# Shaping a nanobody against a Thermococcus HEPN domain protein

A tryptophan on a helix, one turn from a leucine and an aspartate, marks this site on a HEPN domain-containing protein from Thermococcus.

Target sequence: MEVAKYSLWDMLDSLKGAEDRNDPSSGYLYHLALSRALEVYSKFLGVEIPPASKVCHLFGDKGFRKAYMFGEFPDREFVGLFLNALERSKAENLERVITHIFKRMGGFNINGWRLRTKALDSL

Starting nanobody: QVQLVESGGGLVQAGGSLRLSCTASGRTSSVSAMAWFRQAPGKERDRVSAIHIFLDVTWYHDSVKGRFTISRDNAKNTVYLQMNSLKPEDTAVYYCAAAGRPKANTADDYDYWGQGTQVTVSS

Predicted complex (target, then binder):
Amino acid sequence: MEVAKYSLWDMLDSLKGAEDRNDPSSGYLYHLALSRALEVYSKFLGVEIPPASKVCHLFGDKGFRKAYMFGEFPDREFVGLFLNALERSKAENLERVITHIFKRMGGFNINGWRLRTKALDSL
Amino acid sequence: QVQLVESGGGLVQAGGSLRLSCTASGRTSSVSAMAWFRQAPGKERDRVSAIHIFLDVTWYHDSVKGRFTISRDNAKNTVYLQMNSLKPEDTAVYYCAAAGRPKANTADDYDYWGQGTQVTVSS
């Protein structure tokens, strides 16, 4: 059981609860969780975490990335999801980021919920 | 803001099969999980099966494991429950439910409900 995945899942649930209550802290929780997701996934991939002040440019601009001497992030689908979540701060967009990285990180066990293992069942 | 419409219920002999469908409409992007519940007369509403929309992680009540299969078609916003080897004790009203919170477990965690569809298994 990976502690980081459960922590992100708890943050997502808390965020959705805060949004439902129109809690003023929901914007704070959103960006905290999004930043944590980038940190967790960057560490999993073994890549340098993009600095917050430059992440949009490092993800979106090849010339800026090359000039800053920053390697291309090794998951382009994640980059797209992350940039969309930065632009549109809704919990559903964060959920797409978190669930994407969970799939890439070998899945996630939700209190007895099992990842479907189609290859074993269908073959 | 999410509407759920079930179909596929009916009368079937023991050992038979039925396929339930539940189509979601409205703000479906906010939905994290969908589930099937059932309620027999005089009994509490019990969760039969569940699926997480983005992780494709599933759950089954022990009484239906190996007989029932939950699946989804993301393009149609539709969740299916394939019910095989039906028994008289499977007789109930089956409800589709949806949750915005990722930690949905009991009926109280589900925000949106369909009208229910009757399944009757004769001996």

That tryptophan is the target's W9. Numbering runs sequentially along each chain, without an antibody scheme. All structures and outcomes here are computed predictions, untested by experiment. Each design alters the template, meaning the best nanobody so far.

## Design 1: S29H

How does predicted affinity change with S29H?

Prediction: It falls.

In the template, S29 of CDR1 hydrogen bonds to target E92. With histidine there, the nanobody cannot be placed reliably. A small hydroxyl may suit this spot better than a ring.

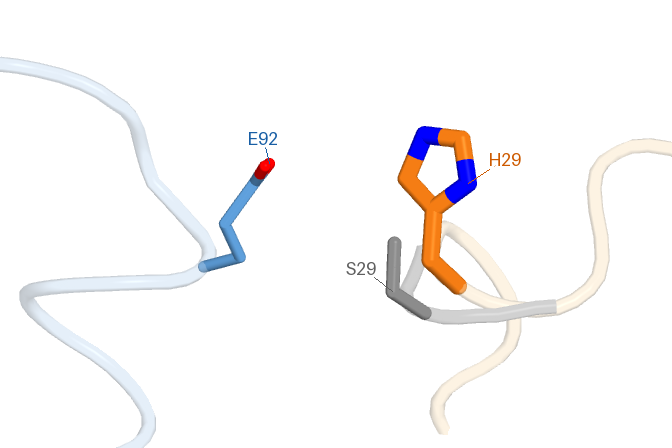
S29H beside target E92, with the old side chain gray, the new one orange and the target blue. In every panel, a dashed line is a polar contact in that particular model; the description keeps to bonds found in a majority of the models.

## Design 2: V57I

Is V57I a predicted gain, a loss or a wash?

Prediction: A large loss.

V57 in CDR2 rests against target I110, W113, R114 and L115. Isoleucine adds just one carbon, yet no dependable binding arrangement emerges. With these neighbours, there may be little room to spare.

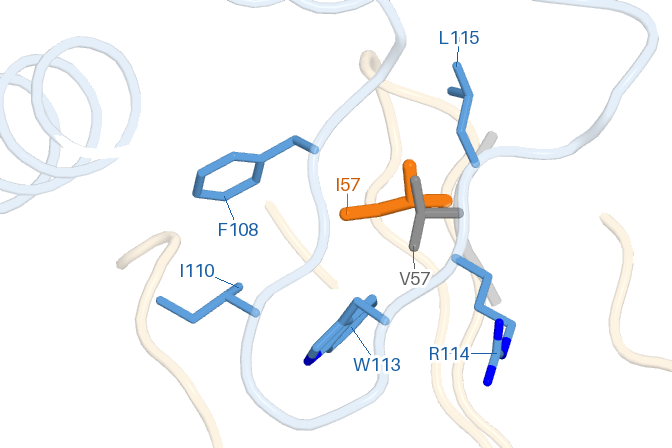
V57I among target F108, I110, W113, R114 and L115.

## Design 3: A50L and W59F

Do A50L and W59F make a weaker or stronger predicted partner for the target?

Prediction: Much weaker, it appears.

Both CDR2 residues lie against target W113 in the template. One grows while the other shrinks, and the modelled complex becomes uncertain. The fit around W113 may be disturbed, but neither substitution can be blamed separately.

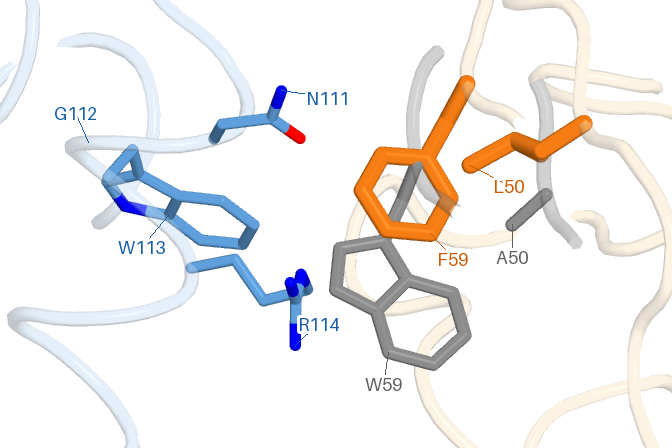
W59F and A50L near target N111, G112, W113 and R114.

## Design 4: R101E

Is the R101E variant expected to bind less or more avidly than the template?

Prediction: Far less avidly.

R101 in CDR3 forms a salt bridge with target D13, hydrogen bonds to its backbone and lies along K16 and G17. The glutamate variant has no reliable placement. Reversing the charge probably turns attraction to D13 into repulsion.

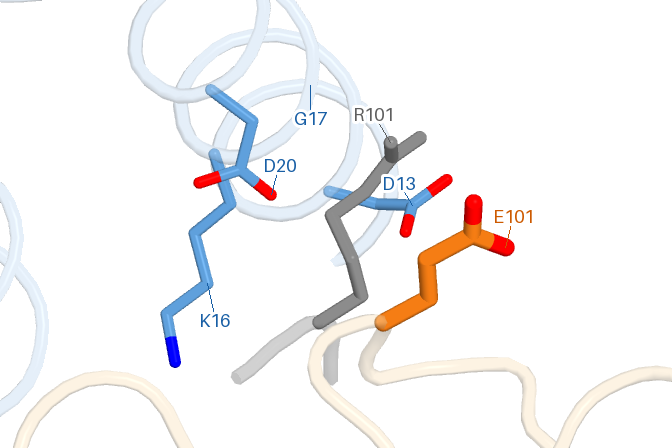
R101E with target D13, K16, G17 and D20.

## Design 5: T58I and G100A

Could T58I with G100A boost predicted binding?

Prediction: No, the pair likely reduces it.

In CDR2, isoleucine keeps threonine's backbone hydrogen bond with target R114 and its contact with R116. In CDR3, alanine keeps glycine's backbone bond to target K16. Elsewhere, binder L55 reaches target K103, while binder H52 leaves target I110 and binder K103 stops resting on target D10. These shifts do not single out either substitution.

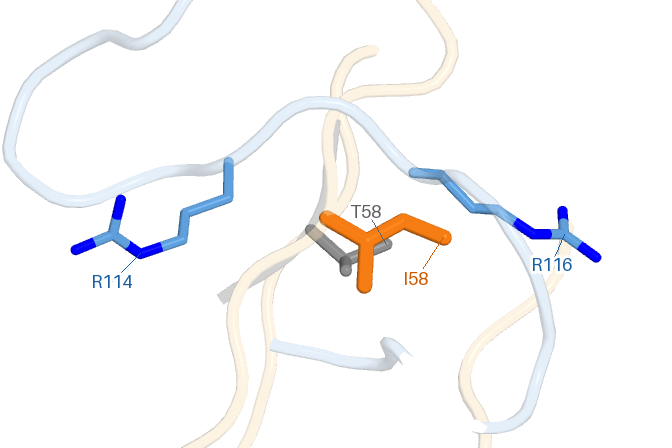
T58I beside target R114 and R116.

## Design 6: D56F

If D56F is introduced, does predicted binding go down?

Prediction: Yes, it drops sharply.

D56 in CDR2 sits against target R116 and forms a salt bridge with it. Phenylalanine offers bulk without charge, and the variant finds no convincing position. Losing an acid beside this basic patch is a plausible cause.

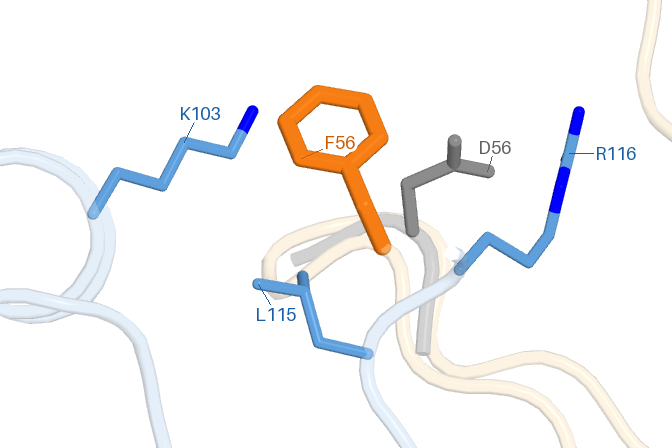
D56F laid onto the earlier design's pose, near target K103, L115 and R116.

## Design 7: F54W

What does F54W do to predicted affinity?

Prediction: It rises, and this design becomes the template.

F54 in CDR2 lies across target E95, R96 and T99. Tryptophan touches the same residues, and its larger ring may cover their carbon atoms more fully. The backbone hydrogen bond to target K103 disappears, but binder D56 now forms a salt bridge with that lysine. Binder S29 gains a backbone hydrogen bond with target R96, while binder L55 loses touch with target F108.

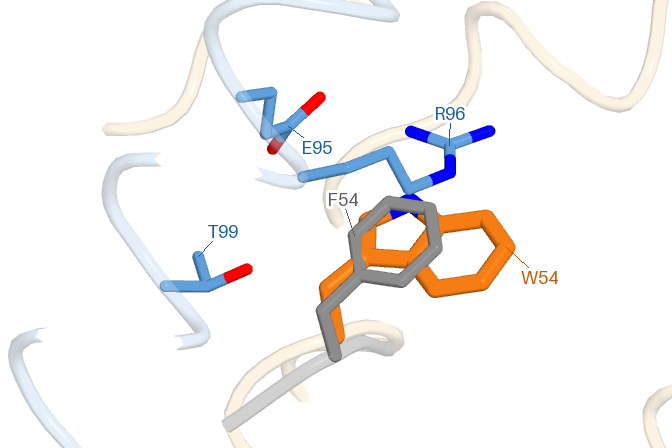
F54W against target E95, R96 and T99.

## Design 8: L55I

A quick check on L55I: predicted gain, loss or wash?

Prediction: A heavy loss.

L55 in CDR2 nestles against target W9, T99 and F102. Isoleucine gives up W9 and touches target K103. The nanobody shifts, and binder D56 trades its salt bridge to that lysine for contacts with target R116. Since the two side chains are equal in size, leucine's branching farther from the backbone probably matters.

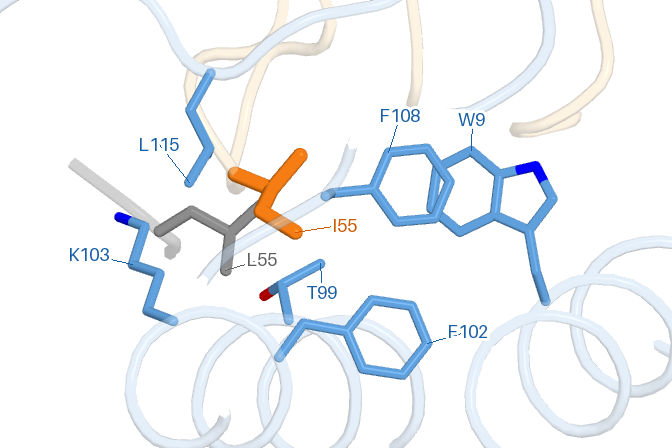
L55I among target W9, T99, F102, K103, F108 and L115.

## Design 9: H52Y

Is the H52Y variant modelled as a weaker or stronger partner?

Prediction: Apparently neither, so the template stays.

H52 in CDR2 touches target W9 and I110, whereas tyrosine keeps only I110. Binder L55 regains target F108, but CDR3 loses a hydrogen bond to the backbone of target D13 and some packing against W9 and D10. The gains and losses may cancel.

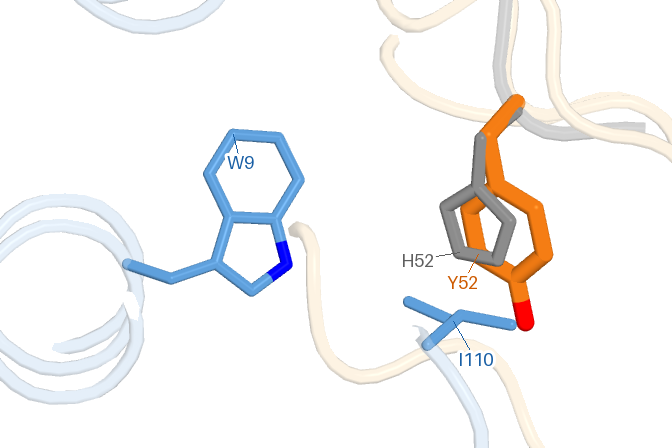
H52Y beside target W9 and I110.

## Design 10: K103R

Should the K103R variant be expected to bind less or more avidly?

Prediction: Less avidly.

The binder's K103, in CDR3, lies against target W9, D10 and D13, with a salt bridge to D10 and a backbone hydrogen bond to R114. Arginine only grazes D13, and the nanobody moves. CDR2 picks up contacts with target W113 and F108, apparently too little to compensate. Positive charge alone seems insufficient here.

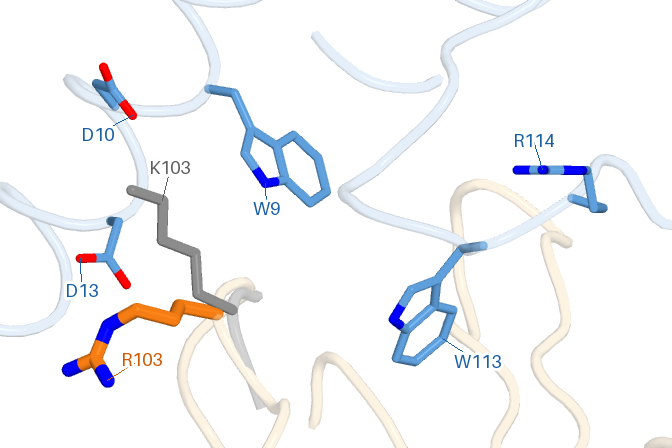
Binder K103R with target W9, D10, D13, W113 and R114.

## Design 11: H52Y and N105F

Could H52Y together with N105F strengthen predicted binding?

Prediction: Yes, it likely does, and both enter the template.

N105 in CDR3 touches only target R114, while phenylalanine also reaches W113, a suitable partner for an aromatic ring. Binder Y52 again keeps target I110 and loses W9, and binder R27 gains a salt bridge to target E92. H52Y alone is neutral in design 9, so the gain points to N105F, at least alongside Y52.

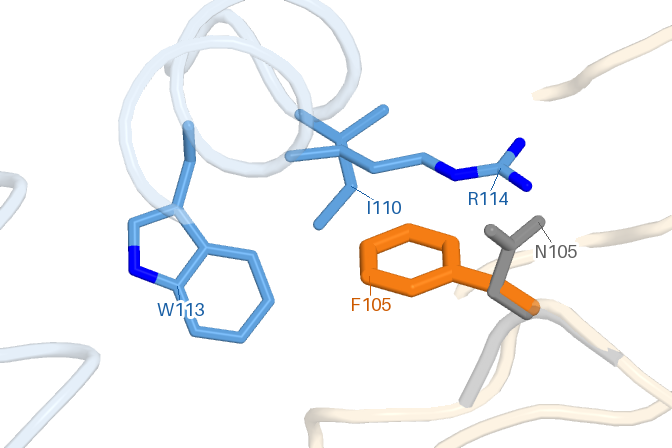
N105F beside target I110, W113 and R114.

## Design 12: W54F

How does predicted affinity respond to W54F?

Prediction: It falls.

Restoring phenylalanine in CDR2 preserves the contacts with target E95, R96 and T99 and even adds a backbone hydrogen bond to target K103. The contacts alone do not explain the loss, though it agrees with design 7 in favoring the larger ring.

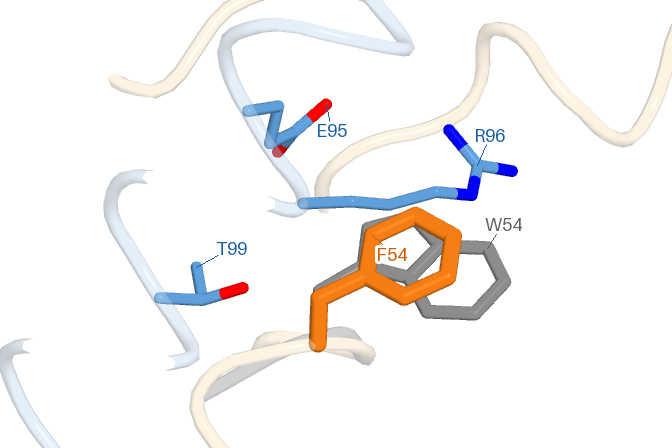
W54F against target E95, R96 and T99.

## Design 13: W54M

Does W54M come out as a computed gain, loss or wash?

Prediction: A loss.

Methionine still touches target E95, R96 and T99. However, CDR1 loses the salt bridge from R27 to target E92 and the hydrogen bonds from S29 to target E92 and R96. A flexible chain may support this edge of the interface less well than a broad, rigid ring.

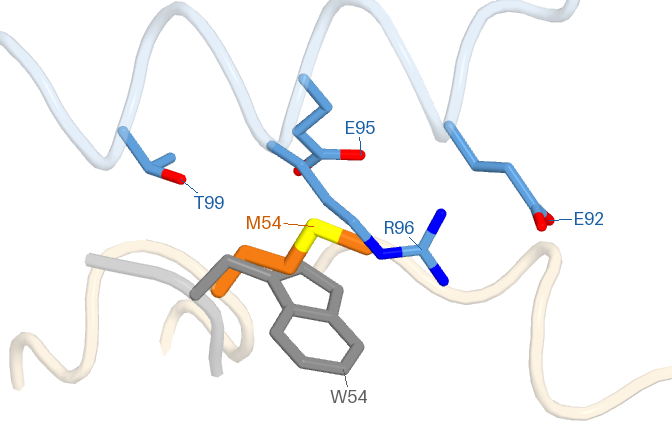
W54M with target E92, E95, R96 and T99.

## Design 14: S29Y and W54D

With S29Y and W54D, is the nanobody a weaker or stronger predicted partner?

Prediction: Far weaker, it appears.

Tyrosine leans on target E92 without serine's hydrogen bonds to E92 and R96. Aspartate loses tryptophan's contact with target R96 and brings a negative charge close to E95. Binder R27, S30 and S32 also lose polar contacts. Repulsion and added bulk in CDR1 could both contribute, and their shares cannot be separated.

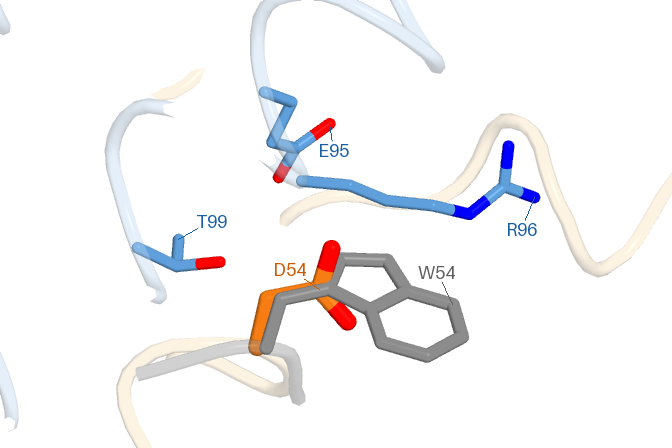
W54D near target E95, R96 and T99.

## Design 15: P102G

Is the P102G variant predicted to bind less or more avidly than the template?

Prediction: Much less avidly.

P102 in CDR3 fits against target W9, L12 and D13. Glycine removes the ring and frees the backbone, and no trustworthy complex results. Proline probably supplies both a compact nonpolar surface and a defined loop shape.

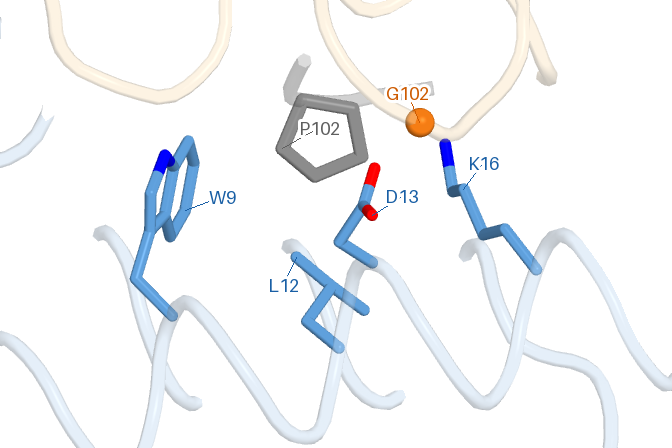
P102G laid onto the earlier design's pose, by target W9, L12, D13 and K16.

## Design 16: P102H

Could P102H improve predicted binding?

Prediction: No, it likely reduces binding greatly.

Histidine brings a larger, polar ring to the spot where proline meets target W9, L12 and D13. The nanobody's placement becomes uncertain. Histidine may fit poorly, and it lacks proline's restraint on the backbone.

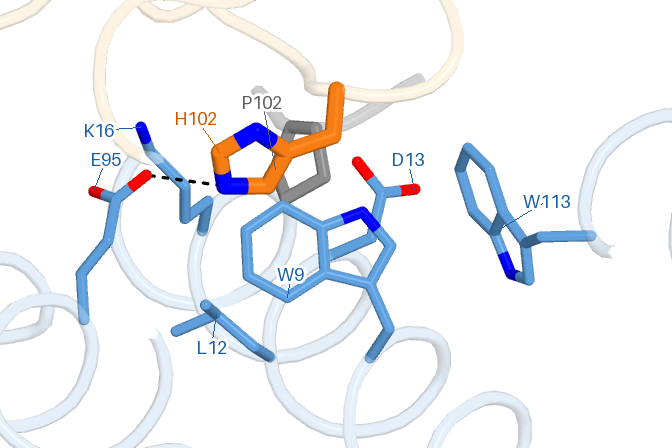
P102H among target W9, L12, D13, K16, E95 and W113.

## Design 17: V57I

If V57I is introduced into the current template, does predicted binding go down?

Prediction: No, it goes up, and this design becomes the template.

Here the CDR2 valine touches only target I110, and isoleucine reaches the hydrophobic F108 instead. Binder D56 settles against target K103, while binder R27 loses its salt bridge to target E92. The same substitution is a large loss in design 2, where valine has more target neighbours. The intervening substitutions may have made room for the extra carbon.

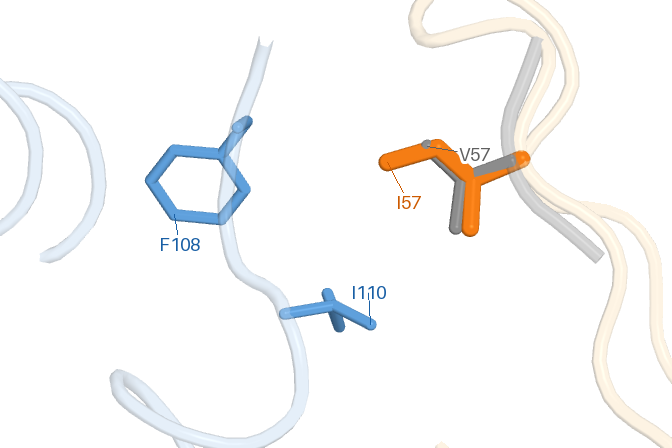
V57I beside target F108 and I110.

## Design 18: P102S

Does predicted binding go down with P102S?

Prediction: Yes, it drops steeply.

Serine puts a small polar group where the CDR3 proline rests on target W9, L12 and D13, and the complex is no longer modelled with confidence. As with glycine and histidine, the likely cost is proline's nonpolar fit and rigidity.

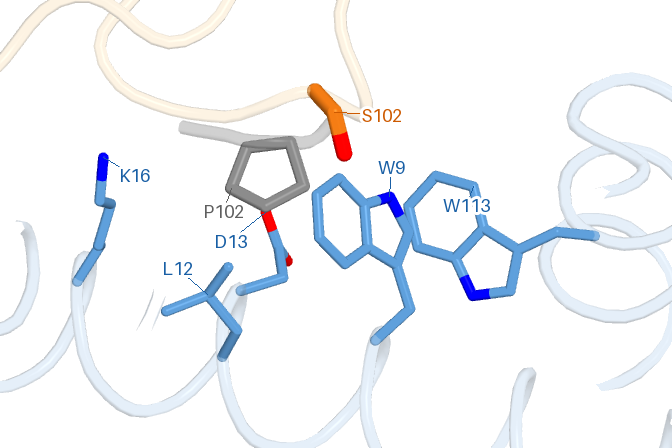
P102S laid onto the earlier design's pose, near target W9, L12, D13, K16 and W113.

## The resulting nanobody

Design 17 is the best overall. It carries H52Y, F54W, V57I and N105F, and is predicted to be a far better binder than the starting nanobody.

Final sequence: QVQLVESGGGLVQAGGSLRLSCTASGRTSSVSAMAWFRQAPGKERDRVSAIYIWLDITWYHDSVKGRFTISRDNAKNTVYLQMNSLKPEDTAVYYCAAAGRPKAFTADDYDYWGQGTQVTVSS

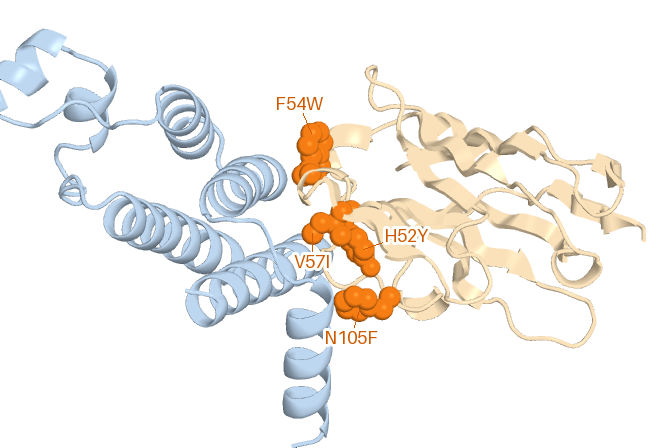
The whole final complex, with the target pale blue, the binder pale orange and side chains that differ from the start as orange spheres.

## What this target wants from a binder

In CDR3, the predictions favor proline at 102 against target W9 and L12, arginine at 101 paired with target D13, and lysine over arginine at 103. Phenylalanine at 105 covers target I110, W113 and R114.

In CDR2, they favor tryptophan at 54 across target E95, R96 and T99, leucine at 55 reaching target W9, and aspartate at 56 beside a basic target residue, finally K103. Position 52 accepts histidine or tyrosine. Isoleucine at 57 helps only in the later setting, where it meets target F108. In CDR1, serines at 29, 30 and 32 supply hydrogen bonds to target K16, E92, E95 and R96.

The predictions argue against replacing the proline, facing target D13 or E95 with an acid, shrinking the side chain at binder position 54, or putting rings at 29 or 56. They also call for care with conservative swaps, whose effects depend on exact shape and on the surrounding residues.